# Replacements in a nanobody against 7,8-dihydroneopterin aldolase

The target is 7,8-dihydroneopterin aldolase from Moraxellaceae.

Target sequence: MDKVLIEGLRVNAVIGVFDWERQIEQPILIDIVMLVDTRAAAVSDDLNDAVNYALASEQITELTQSLQPQLLETLADRLAEMLLNNYPTVESVQVRVKKPLAVKSAQAVGIEIIRERHALLARSGK

Starting nanobody, numbered sequentially along the chain: QVQLQESGGGLVQAGSSLRLACAATGSISSIKISGWYRQAPGKQRGMVAIIWQEGNTFYADSVKGRFTISRDNAKNTVYLQMNSLKPEDTATYYCHARVREPGAGPGDYSNYWGQGTQVTVSS

Co-folded model of the target and the binder:
Amino acid sequence: MDKVLIEGLRVNAVIGVFDWERQIEQPILIDIVMLVDTRAAAVSDDLNDAVNYALASEQITELTQSLQPQLLETLADRLAEMLLNNYPTVESVQVRVKKPLAVKSAQAVGIEIIRERHALLARSGK
Amino acid sequence: QVQLQESGGGLVQAGSSLRLACAATGSISSIKISGWYRQAPGKQRGMVAIIWQEGNTFYADSVKGRFTISRDNAKNTVYLQMNSLKPEDTATYYCHARVREPGAGPGDYSNYWGQGTQVTVSS
Repeated sequence: MDKVLIEGLRVNAVIGVFDWERQIEQPILIDIVMLVDTRAAAVSDDLNDAVNYALASEQITELTQSLQPQLLETLADRLAEMLLNNYPTVESVQVRVKKPLAVKSAQAVGIEIIRERHALLARSGK
Repeated sequence: QVQLQESGGGLVQAGSSLRLACAATGSISSIKISGWYRQAPGKQRGMVAIIWQEGNTFYADSVKGRFTISRDNAKNTVYLQMNSLKPEDTATYYCHARVREPGAGPGDYSNYWGQGTQVTVSS
């Protein structure tokens, strides 16, 4: 299945469990892979048939800044949910979120998750 | 500049419904995101629901399936329909708008808040 990519999206937002982290914005690096069939967009050359990655990047930025989550796990999970909800043709989304400043001796620390549409339906159907 | 005015709060019994309204004036074409936040005594202000300029929505888990955010572009008003209200929904509810100012990059938004409207849900 084809992939729509957002790589190296930099978002400054509040994240973390410590009191000092709640008072500042930190850079967060976000990488997205959306599994989707791109053939309709390729035929029509119409943005309405494509995943609008510019819009998706704005939505990712806004949700990240609105949530002010404590954990990267929470942020990644909510971003995946939002993308599956907002882009119905996407079957699966991979979300990688990293904190480049959290561990001085590392380039970054972070998590990477995968969420699939059918798993989202099972979660809401409980 | 954007000005926001909430209305529609009140005291209701558990299980009831309320509809909050947030009227926006000023540079309203620059609004990229609108939303509702709430703050209960002793808690941090938290996101309840947001609506992007494009019409997509996102909800906090605690209100999903019960609350609906919507926008009437003719009236420049964002609504929060709150059904099946619980005592845990008791809070001051704030309307919020995020505006991308000219020359701002991604992630550089101005934030505007309403003054808040009280919602109290009794058991």

All structures and binding outcomes described here are computed rather than measured.

## I50H, F58L and Y109L

The first candidate carries three replacements. In the binder's CDR2, I50 grazes target L63, while F58 rests against target L63, R78, E81 and M82. In CDR3, Y109 contacts target E62 and hydrogen-bonds to it.

The candidate is a poorer predicted binder, so the starting design is kept. H50 presses on target L63, but L58 no longer reaches R78 and L109 has no lasting contact. The binder shifts, gaining contacts with target E62, S66 and Q70 while losing the salt bridges from D61 to target R78 and from R100 to target E58. The losses may outweigh the gains, but no single replacement can be blamed.

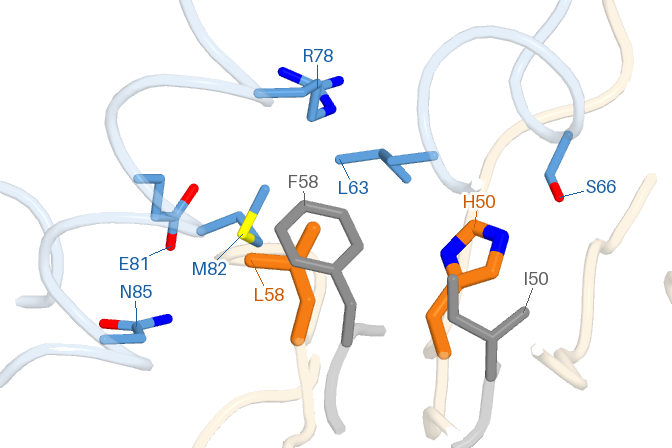
F58L and I50H near target L63, R78, E81 and M82, with old side chains in gray, new ones in orange and target residues in blue. In every panel, a dashed line is a polar contact in that particular model; a bond that most other predictions lack is treated as absent in the text.

## F58W

This replacement enlarges the binder ring that lies against target L63, R78, E81 and M82. The result is a large predicted loss, and F58 stays. The model finds no reliable placement for the candidate, possibly because the indole is too bulky for a site that fits a phenyl ring.

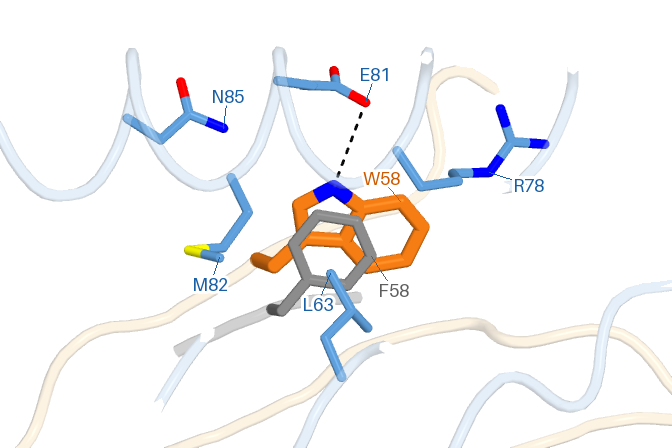
F58W with target L63, R78, E81, M82 and N85.

## N56Q

Binder N56, in CDR2, hydrogen-bonds to target Q59 and leans on target N86. Lengthening it to glutamine leaves predicted binding about the same, and the replacement is not adopted. Q56 keeps the N86 contact without the hydrogen bond, which suggests that this bond contributes little.

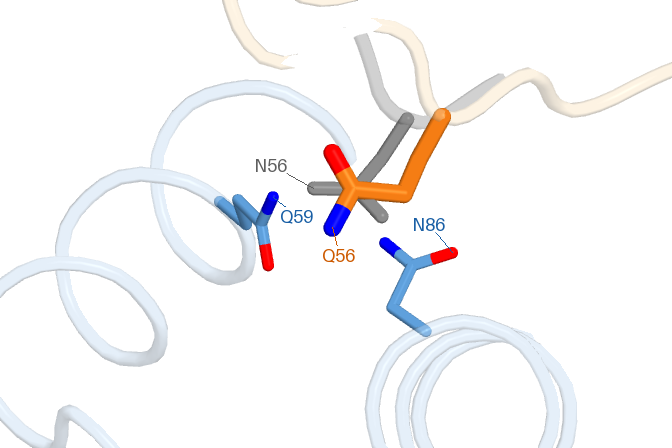
N56Q beside target Q59 and N86.

## R100Y

Tyrosine replaces binder R100, a CDR3 residue that forms a salt bridge with target E58. By the score, the candidate is level with the starting design, which is retained. Y100 finds no stable partner, so the salt bridge appears dispensable, as ion pairs exposed to water often are.

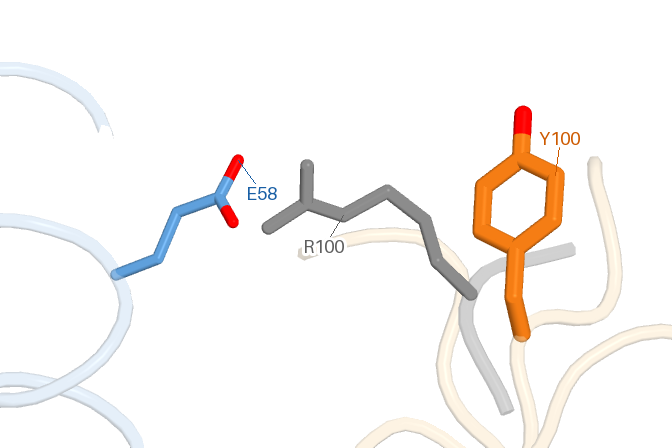
R100Y beside target E58.

## I33H

In CDR1, binder I33 sits against target E62, and this candidate puts a polar ring in its place. The model finds it about as likely to bind, and I33 remains. H33 still rests on E62. Binder K32 takes over from R100 in pairing with target E58, Y37 adds packing against target S66, and R98 loses its hydrogen bond to target Q65. These changes may roughly cancel.

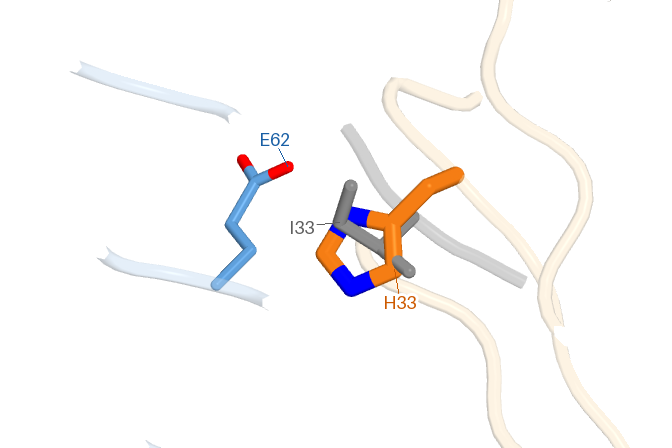
I33H next to target E62.

## R98A

Binder R98, in CDR3, lies against target E62, forms a salt bridge with it and hydrogen-bonds to target Q65. Cutting it back to alanine is expected to hurt greatly, and R98 is kept. No dependable complex is predicted. A plausible reason is that the binder would cover the acidic E62 while taking away its positive partner.

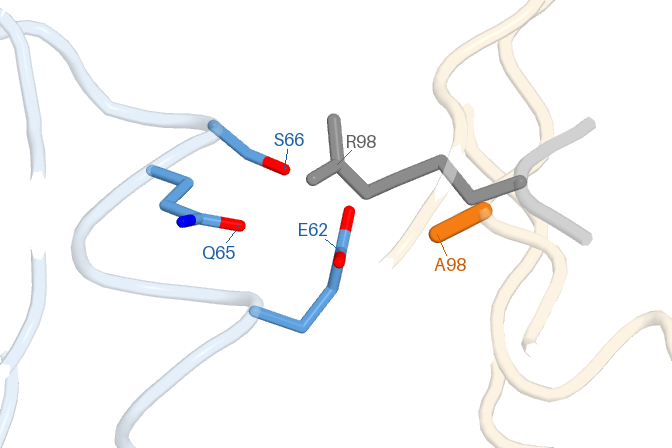
R98A with target E62, Q65 and S66.

## I33E, F58M and R98K

This candidate alters binder I33 and R98, which both touch target E62, along with F58 on the patch around target L63 and M82. It is far less likely to bind, by the model, and is set aside. Its placement is too uncertain to yield contacts. E33 might repel target E62, and a flexible methionine might fill the F58 site poorly, but the three effects cannot be separated here.

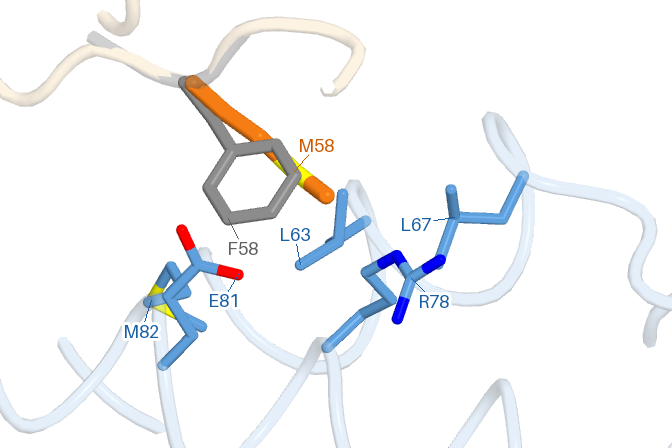
F58M, laid onto the earlier design's pose, with target L63, L67, R78, E81 and M82.

## N56Q, P102V and S110H

N56Q, at the binder position touching target Q59 and N86, now comes with two CDR3 replacements. Neither P102 nor S110 has a persistent target contact.

The combination is a predicted gain and becomes the best design so far. Q56 keeps both earlier contacts and adds a hydrogen bond to the backbone of target N86, while V102 and H110 make no steady contact. Binder K32 replaces R100 as the partner of target E58, and R98 loses its bond to target Q65. Since N56Q alone is neutral, one or both CDR3 replacements probably contribute, perhaps through the shape of the loop.

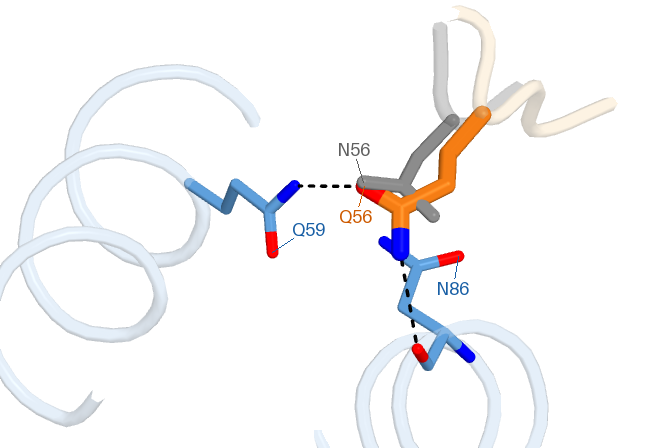
N56Q with target Q59 and N86.

## I33V

On this new background, valine shortens binder I33, which contacts target E62, by one carbon. Predicted binding hardly changes, and I33 is retained. V33 makes the same contact, so the missing methyl group seems to matter little.

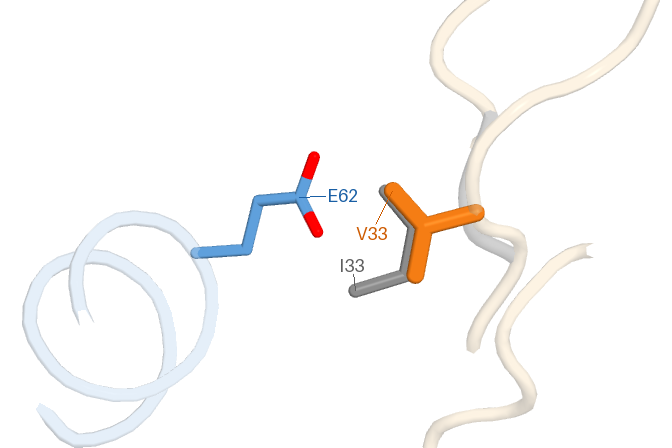
I33V next to target E62.

## R98K

In the best design so far, binder R98 forms a salt bridge with target E62. Lysine offers the same charge on a smaller end group. The candidate is superior by the score, and K98 is carried forward.

K98 only brushes target E62 and Q65 in this structure, so the contacts do not explain the gain. Taken with R98A, the result suggests that a long, positive side chain matters more than arginine's particular bonds. It also points to I33E or F58M as the likelier problem in the earlier combination.

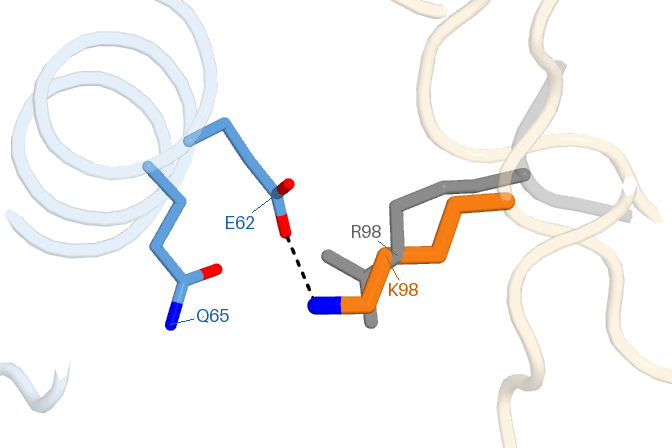
R98K with target E62 and Q65.

## I33W, W52Y and Q56E

Three binder positions change together: I33 touches target E62, W52 lies on target Q59 and M82, and Q56 hydrogen-bonds to target Q59 and N86. The candidate is a much poorer predicted binder, and none of its replacements is kept. The model cannot settle on a binding arrangement. Crowding at 33, a smaller ring at 52 or added negative charge against an acidic surface could each be responsible.

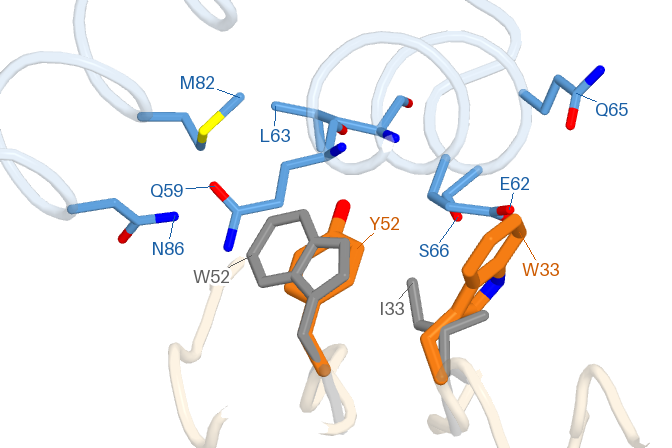
W52Y and I33W, laid onto the earlier design's pose, near target Q59, E62, L63 and M82.

## Q56D

A shorter, acidic side chain replaces binder Q56, which bonds to target Q59 and the backbone of target N86. This is expected neither to help nor to hurt appreciably, so Q56 stays. D56 still bonds to Q59 and touches N86, but lacks the backbone bond. That bond therefore seems inessential, and negative charge at 56 is unlikely by itself to explain the preceding loss.

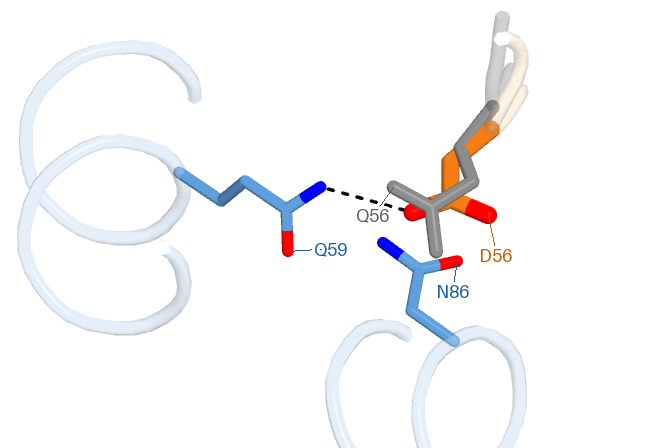
Q56D beside target Q59 and N86.

## I50P

Proline replaces binder I50, which makes only glancing contact with target L63 and S66. A large predicted loss follows, and I50 is kept. The candidate has no trustworthy pose, which the removal of such slight contacts hardly explains. Proline restricts the backbone and lacks an amide hydrogen, so it may distort the strand leading to binder W52.

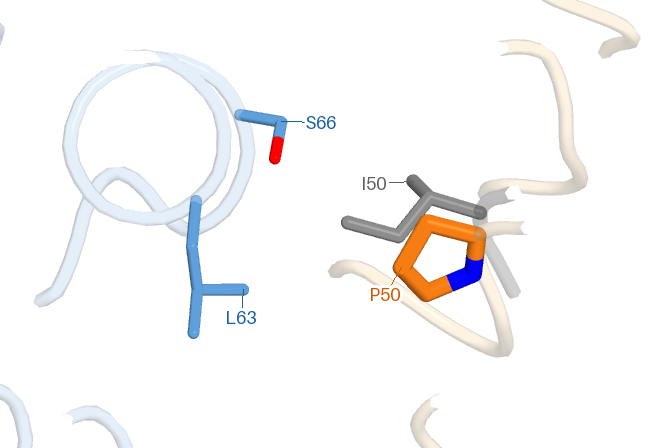
I50P with target L63 and S66.

## W52Y, E54L and K98T

Before these replacements, binder W52 rests on target Q59 and M82, E54 in CDR2 touches target L55, and K98 lies just within reach of target E62 and Q65. The candidate is far inferior by the score and is dropped. No convincing complex emerges. Losing the long, positive side chain at 98 would fit the R98A result, but W52Y also appears in another strongly disfavored combination, and E54L is not tested alone.

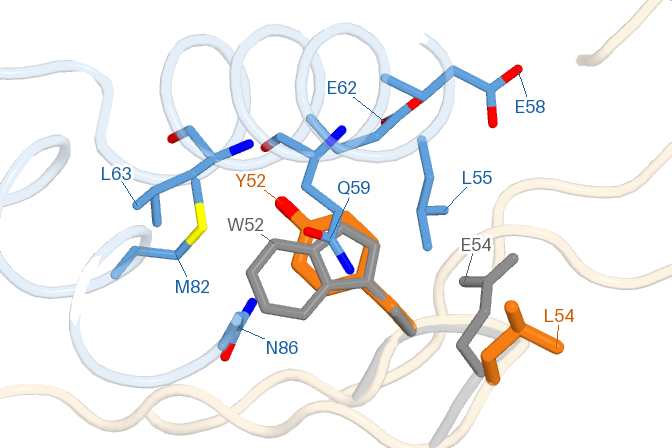
W52Y and E54L, laid onto the earlier design's pose, near target L55, Q59, E62 and M82.

## F58Y

This replacement adds a hydroxyl to binder F58, the ring set against target L63, R78, E81 and M82. By the model, the candidate is much less likely to bind, and F58 remains.

Y58 keeps those contacts and even adds a hydrogen bond to target E81, so the contacts do not account for the loss. Taking the hydroxyl out of water may cost more than the bond returns. Together with F58W, this suggests a site closely matched to phenylalanine.

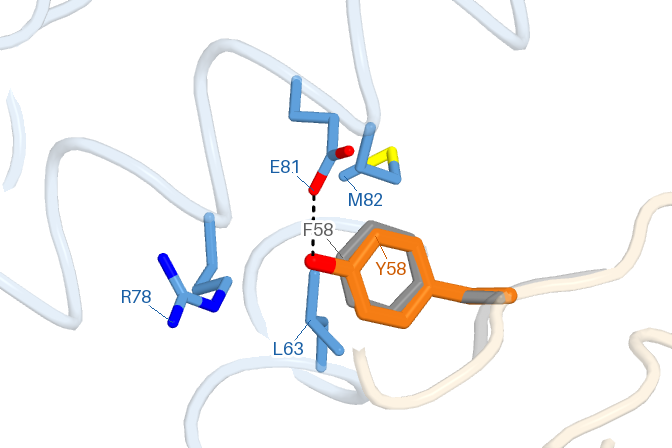
F58Y with target L63, R78, E81 and M82.

## I33L

Leucine keeps the size of binder I33, which leans on target E62, but moves its branch away from the backbone. The candidate is a better predicted binder, and L33 is adopted. It touches the same target residue, so the contacts give no clear reason. Because valine and histidine are neutral on earlier backgrounds, a subtle improvement in shape is more plausible than an effect of hydrophobicity alone.

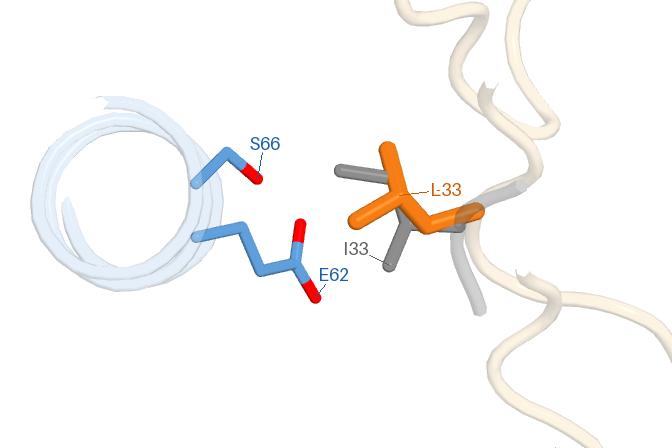
I33L with target E62 and S66.

## I33L, N56Q, R98K, P102V and S110H together

The best design overall carries these five replacements and is far more likely to bind than the starting design, by the model.

Final sequence: QVQLQESGGGLVQAGSSLRLACAATGSISSIKLSGWYRQAPGKQRGMVAIIWQEGQTFYADSVKGRFTISRDNAKNTVYLQMNSLKPEDTATYYCHAKVREVGAGPGDYHNYWGQGTQVTVSS

Its interface is predicted with confidence. Target E62 forms salt bridges with binder K32 and K98, accepts a hydrogen bond from W52 and lies against L33. Binder W52 and F58 share target L63 and M82, while Q56 bonds to target Q59 and touches N86.

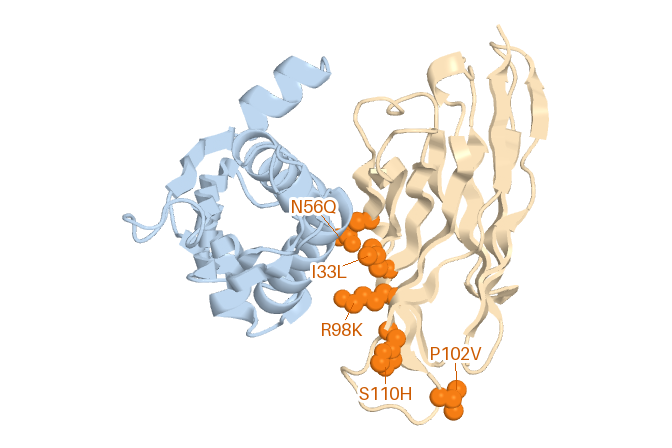
The whole final complex, with the target in pale blue, the binder in pale orange and side chains that differ from the start as orange spheres.

On this largely helical site, the predictions favor a binder that brings positive charge to target E58 and E62 and covers target L63 and M82 with aromatic rings. The clearest preferences are phenylalanine at binder position 58, a long, positive side chain at 98, preferably lysine, and leucine at 33. K32 and W52 also appear central, though neither is tested alone. Position 56 accepts asparagine, glutamine or aspartate, and the salt bridge from 100 seems optional.

The modelled interface also draws on framework residues that no candidate varies. Binder Y37 and M47 meet target S66, Q44 bonds to target R22, and D61 and K64 pair with target R78 and E81, respectively.

The predictions disfavor a larger or hydroxylated ring at 58, alanine at 98 and proline at 50. Glutamate or tryptophan at 33 and tyrosine at 52 also warrant caution, although the evidence against them comes only from combined replacements.